# Nanobody design against ribosomal protein bL12

A leucine stood at the start of a helix on the target, in a small hydrophobic patch bordered by lysines. The target was large ribosomal subunit protein bL12 from Rickettsia felis, and the binder was a 120-residue nanobody.

Target sequence: MADLAKIEEQLSSLTLMQAAELVKMLEEKWGVSAAAPVAVAAAGAAAPAAEAAAEKTEFEIVLMAAGDKKVEVIKVVKDITGLGLIEAKKLVDEAPKPMKSNVKKAEAEEIKGKLEAAGAKVELK

Starting nanobody: ELQLVESGGGLVQAGGSLTVSCAASGRTLSNYIMGWSRQAPGKERELVAGIFDPDFIDYADTVKGRFTISRDNAKNTLYLQMNSLKPEDTAMYYCAAFDLYSSSSDWDYWGQGTQVTVSG

Predicted structure:
């Protein structure tokens, strides 16, 4: 198993066109098909685990508790959700409660950080 | 026992400006979301603006960019600066308070209202 890390490094330096051509050549040599994701997904291990399987692309932000600074948490919730003042207070009072879904990782972590800085307890699911 | 008294209403020409005030007594405003609502004849009361502090302000889409809500905790007073007034803004304007730390889901206190009439 000499050089999987080195092979990965070399593959990462390829352009997208070069990577596509390499996949085609390997398909021919090995008598397998990567053109049908369903067939690759059936094998499971052929999915690009390093790119997607270890990391979610979208998250659900769940407010677990408001903490000691309820006002600050309500401000952040209102800003994030676009709810009115009353609705944002209601959401915070009803915690634990989902407040936003289908949020990309970078945005979800930013929102979690803002809420935690305000004293809230937050989970990304 | 929080008492709210509105003042500053009156008649103004379309395109004009007017400031209404809400004086609070009985308690300090520090724990309250304050708001202005309005009710035109034959219509339902609608929230116009709400404020807790300068970073926690909300406006109705119909008044955004024309109205400015502010509060002075030292004077225990809420203000609504209304610019570029339209005849559609004619209504009774009510001051309201909502205790941020209660489990209430509705406005706790209301004033008596001040009439704003926009002619033109």
């Amino acid at each position: 198993m000499a050089d999987l890390a080195k092979i990965e490094e070399q593959l990462s330096s390829l352009t997208l066109m070069q990577a596509a051509e390499l996949v085609k050549m390997l398909e021919e040599k090995w008598g397998v098909s990567a053109a049908a994701p369903v067939a690759v997904a059936a094998a499971g291990a052929a999915a690009p685990a390093a790119e997607a399987a270890a990391e979610k692309t979208e998250f659900e932000i769940v407010l677990m508790a408001a903490g000691d600074k309820k006002v600050e948490v309500i401000k952040v919730v209102k800003d994030i959700t676009g709810l009115g003042l009353i609705e944002a207070k209601k959401l915070v009072d009803e915690a634990p409660k989902p407040m936003k879904s289908n949020v990309k990782k970078a945005e979800a972590e930013e929102i979690k950080g803002k809420l935690e800085a305000a004293g809230a307890k937050v989970e990304l699911k | 026992e929080l008492q709210l008294v509105e003042s500053g209403g009156g008649l103004v020409q379309a395109g004009g400006s007017l400031t209404v005030s809400c004086a609070a007594s009985g308690r300090t405003l520090s724990n309250y979301i304050m708001g202005w609502s309005r009710q035109a004849p034959g219509k339902e009361r609608e929230l116009v603006a709400g404020i807790f502090d300068p970073d926690f302000i909300d406006y109705a889409d119909t008044v955004k960019g024309r109205f400015t809500i502010s509060r002075d905790n030292a004077k225990n007073t809420l203000y609504l600066q209304m610019n570029s007034l339209k005849p559609e803004d004619t209504a009774m304007y009510y001051c309201a308070a909502f205790d941020l730390y209660s489990s209430s889901s509705d406005w706790d206190y209301w004033g008596q209202g001040t009439q704003v009439t926009v002619s033109g």

All structures and the effects of all swaps were computed, not measured. A script made each variant from the parent sequence, meaning the best design up to that point. Numbering runs sequentially along each chain and follows no antibody scheme.

## The CDR3 loop

The first variant, F98L+L100I, was far more likely to bind than the starting design, by the model. The start had no reliable placement on the target, so there were no old contacts to compare. Now binder L98 rested against target K89, while binder I100 met target V71 and I74 and hydrogen-bonded through its backbone to K70. The new aliphatic shapes may have fitted this surface better, though neither swap was tested alone. This variant became the parent sequence.

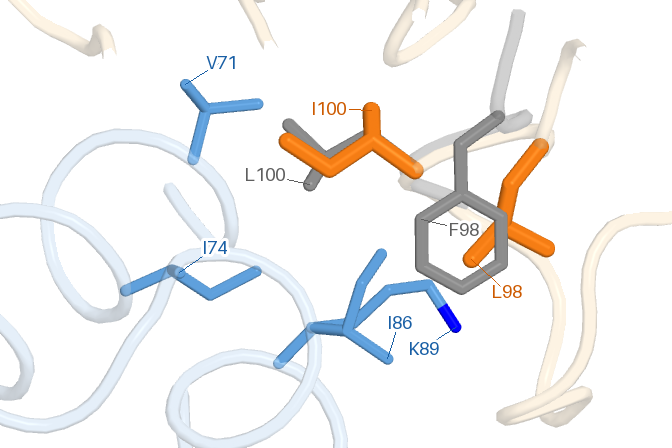
F98L and L100I near target V71, I74, I86 and K89, with old side chains in gray, new ones in orange and target residues in blue. Only one of the repeated predictions is pictured each time, with dashes for its possible hydrogen bonds; only those that persist from model to model count as bonds in the text.

With D99G, predicted binding was weaker. Either residue only grazed target K89, but binder I100 lost its hold on target K70 and I74, and binder F52 left target V71. New contacts with target K78 and I86 did not compensate. Glycine may have altered the loop's shape in this background, and the variant was dropped.

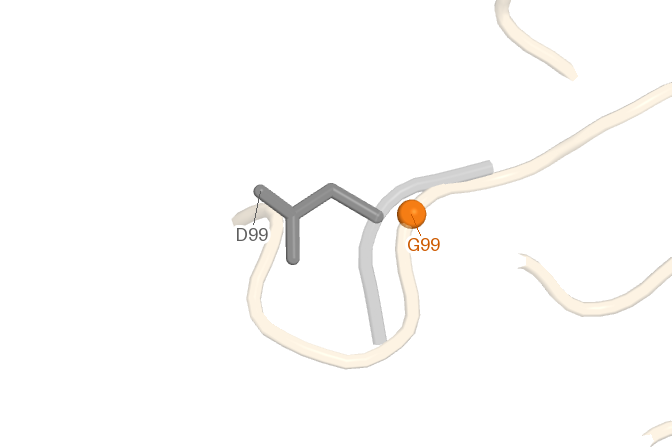
D99G in CDR3, with no target residue near enough to draw.

W107F left predicted binding about the same. Both rings lay against target I86, suggesting that the smaller one sufficed. Elsewhere, a hydrogen bond to target K78 appeared, while one to K70 and a contact with K90 disappeared. The parent sequence stayed.

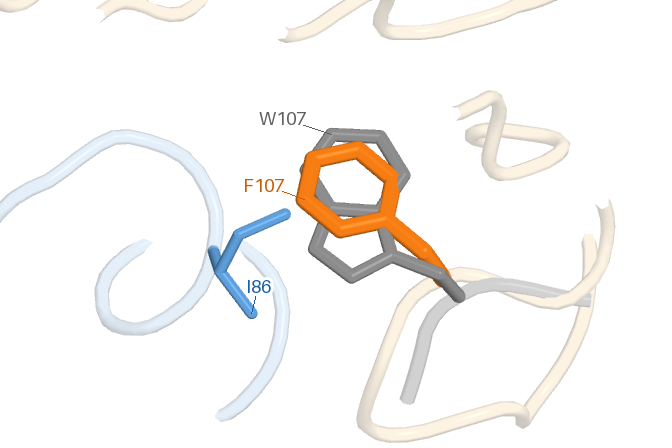
W107F beside target I86.

## CDR2 and CDR3 across the hydrophobic patch

F56L+D99G+W107F+D108Q gave stronger predicted binding. Binder F56 had touched target I74, K75, K78 and L85, and leucine kept all but K78. Binder G99 still brushed target K89, binder F107 stayed on target I86, and position 108 had no lasting partner. Binder Y101 and S102 lost their backbone hydrogen bonds to target K70, so the contacts did not explain the gain. All four swaps were carried forward, including one that had been unfavorable alone.

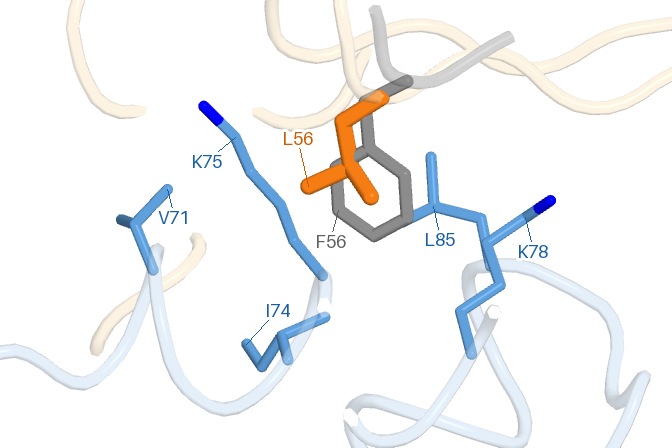
F56L among target V71, I74, K75, K78 and L85.

The model made N31D+L56W+L98E+I100A far less likely to bind. The pose shifted: binder W56 reached target K78 but lost I74, and binder A100 gave up target V71 and I74. Binder E98 formed salt bridges with target K70 and K89 but came close to the like charge of target D93. Position 31 stayed off the interface. Lost hydrophobic contact and charge repulsion were both plausible causes, and none of the swaps was kept.

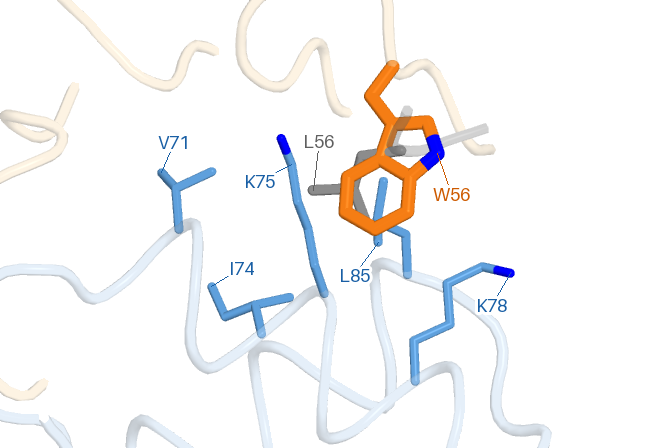
L56W with target V71, I74, K75, K78 and L85.

## CDR1 and CDR3 along the helices

For I33L+G99Y, predicted binding was essentially unchanged. Binder L33 kept the isoleucine's contacts with target L85 and I86 but lost K89, which binder I100 picked up. Even tyrosine at 99 scarcely reached target K89, suggesting that this side chain had little to offer the interface. The parent sequence was retained.

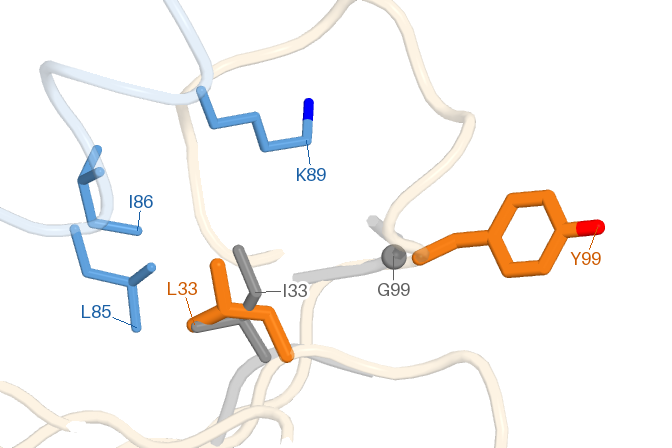
I33L and G99Y near target L85, I86 and K89.

I100F+S105D weakened predicted binding. Binder F100 kept the isoleucine's contacts and also leaned on target K70, which binder Y101 no longer did. Binder D105 added a salt bridge to the serine's contact with target K90, but sat near target E94. Crowding by the ring or repulsion between the acids could have been responsible, and the pair was set aside.

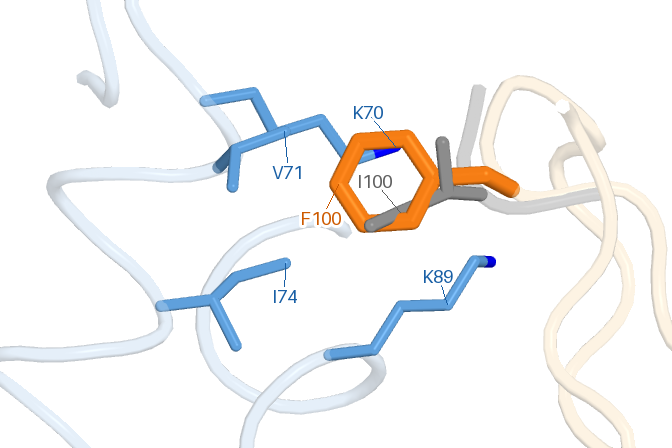
I100F beside target K70, V71, I74 and K89.

## Around target I74 and K75

D55F was about as likely to bind as the parent sequence, by the model, and was not adopted. Both side chains lay against target K75, although binder D53 lost its salt bridge to that lysine. A ring along the lysine's hydrocarbon stem may have offset the loss.

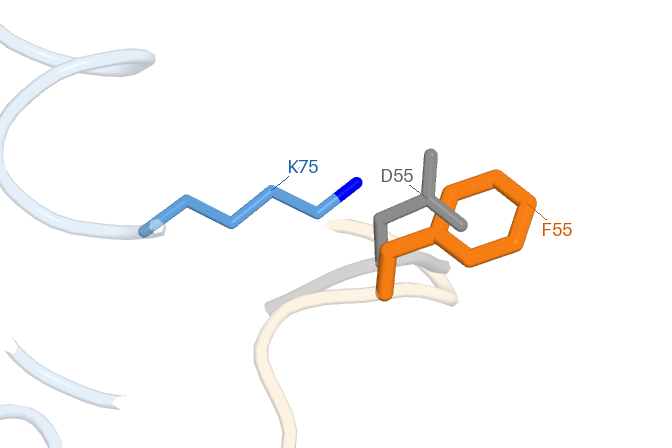
D55F next to target K75.

Predicted binding hardly moved with I100V. Valine kept the backbone hydrogen bond to target K70 and the contact with V71, but no longer reached I74. Like isoleucine, it branches close to the backbone, which may explain why it was tolerated. The parent sequence kept I100.

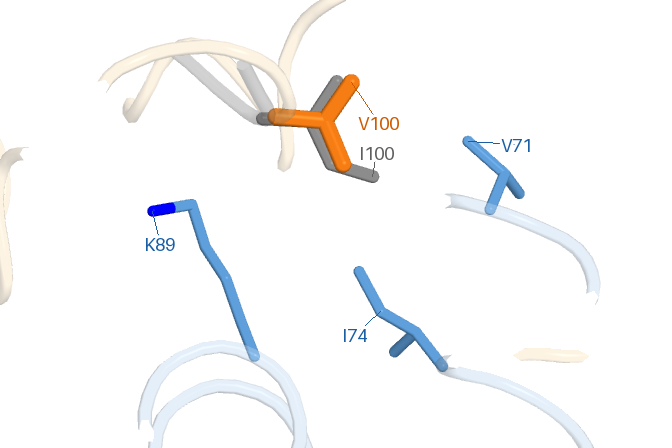
I100V near target V71, I74 and K89.

I51V+L56W made predicted binding far weaker and was discarded. Position 51 only skimmed target L85 before and after. Binder W56 lost target I74 and L85 and lay instead against K75, K78 and D79. Tryptophan was probably too large for the spot leucine had occupied, although I51V could have contributed.

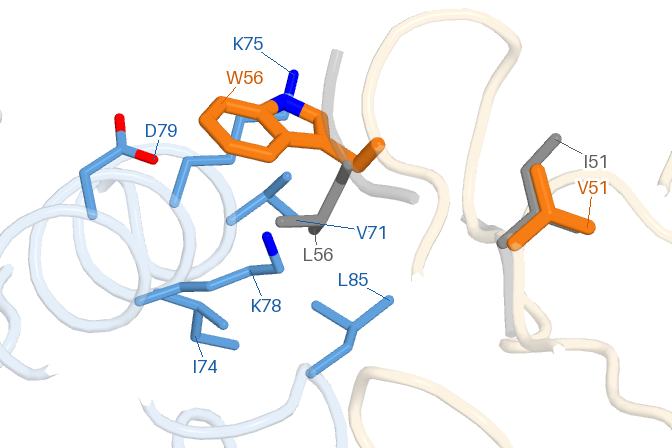
L56W and I51V with target I74, K75, K78, D79 and L85.

The reversion L56F was less likely to bind, by the model. Phenylalanine kept the leucine's partners and added target K78, while binder D58 traded its contacts with target K78 and G84 for packing against L85. This single swap isolated a preference for leucine, perhaps because the ring displaced the neighboring aspartate. L56 stayed.

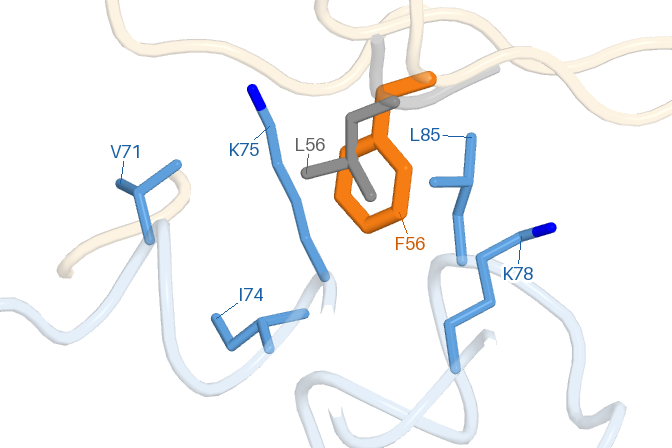
L56F among target V71, I74, K75, K78 and L85.

With I33S+L56Y+D58S+L98E, predicted binding was far weaker. The nanobody no longer had a dependable pose, so no new contacts could be read. The replaced residues had together covered target I74, K75, K78, G84, L85, I86 and K89. Disturbing all three loops probably removed too much support, but no single swap could be blamed, and none was kept.

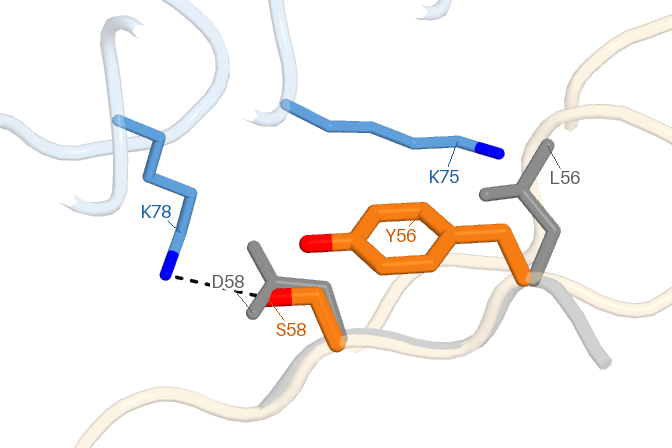
L56Y and D58S near target K75 and K78, with the old binder laid onto the new pose.

## The lysine rim and its neighbors

S103H strengthened predicted binding. Histidine, like serine, made only glancing contact with target K89 and D93. Elsewhere, binder D55 gained a salt bridge to target K75, and the backbone of binder S102 regained its hydrogen bond to target K70. The benefit may therefore have been indirect, through the way the loop sat. H103 entered the parent sequence.

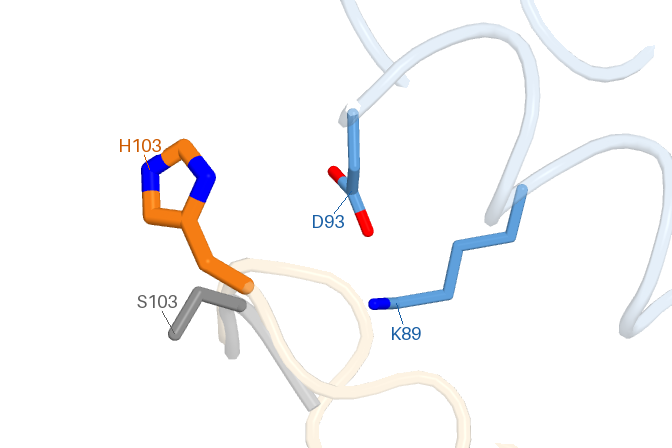
S103H near target K89 and D93.

By the model, I33L+D55G+S105D+F107W was less likely to bind. Positions 33 and 107 kept their hydrophobic partners, but binder G55 lost the salt bridge to target K75, and binder S102 lost its bond to target K70. Binder D105 again paired with target K90 close to E94, and binder D58 gained a salt bridge to target K78. The losses and the nearby like charge may have outweighed the new pairings. The variant was not kept.

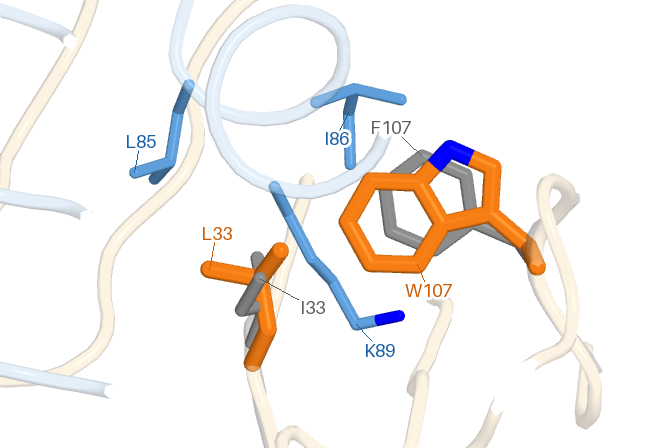
I33L and F107W beside target L85, I86 and K89.

S30K+L56M+I100L+H103S gave weaker predicted binding. Binder M56 lost target I74, and binder L100 lost target V71 and I74 while keeping its backbone bond to K70. Neither K30 nor S103 of the binder held a persistent contact, and binder D53 lost its salt bridge to target K75. Uncovering the hydrophobic patch and undoing S103H were both likely costs. The parent sequence stood.

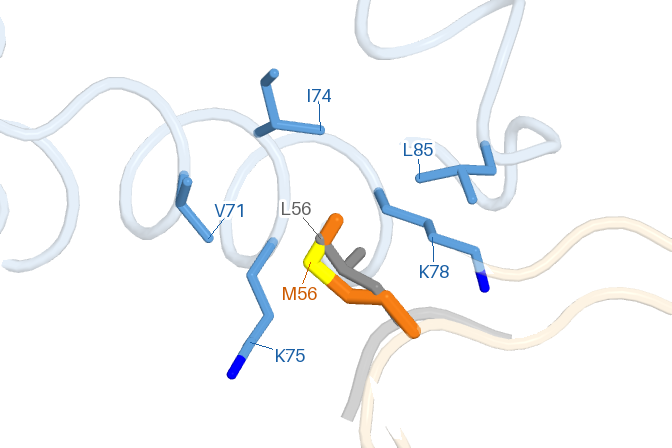
L56M with target V71, I74, K75, K78 and L85.

## The whole interface

The best design was the S103H variant, which carried F56L+F98L+D99G+L100I+S103H+W107F+D108Q relative to the start. It was far more likely to bind than the start, by the model, and its predicted interface was moderately confident.

Final nanobody: ELQLVESGGGLVQAGGSLTVSCAASGRTLSNYIMGWSRQAPGKERELVAGIFDPDLIDYADTVKGRFTISRDNAKNTLYLQMNSLKPEDTAMYYCAALGIYSHSSDFQYWGQGTQVTVSG

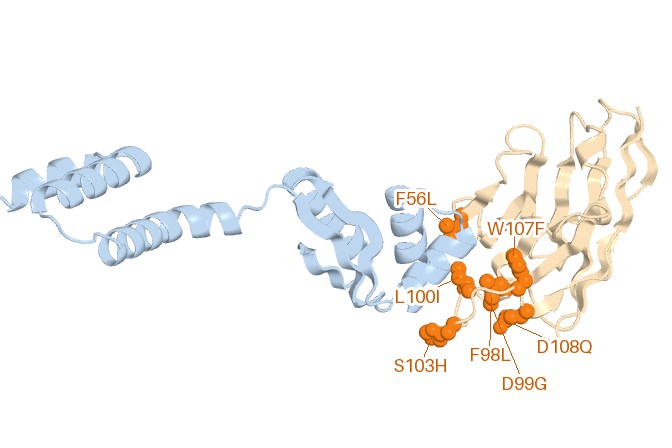
The final complex, with the target in pale blue, the binder in pale orange and side chains that differ from the start as orange spheres.

The predictions favored medium-sized aliphatic side chains over the target's hydrophobic patch: leucine at binder 56 against target I74 and L85, and isoleucine or valine at binder 100 against target V71. Leucine at binder 98 lay along target K89. Isoleucine or leucine served at binder 33, and phenylalanine or tryptophan at 107, both positions meeting target I86.

Around that core, the favored design paired binder D53 and D55 with target K75, set binder D58 against target K78 and the L85 backbone, and offered CDR3 backbone to target K70 and K89. Histidine was preferred to serine at binder 103, despite little direct contact.

The predictions argued most clearly against aromatic residues at binder 56. Acids at binder 98 and 105, near target D93 and E94, and swaps to alanine, leucine or phenylalanine at binder 100 also accompanied weaker predicted binding, though only in combination with other swaps. Even on this lysine-rich site, an added salt bridge was no guarantee of a better prediction.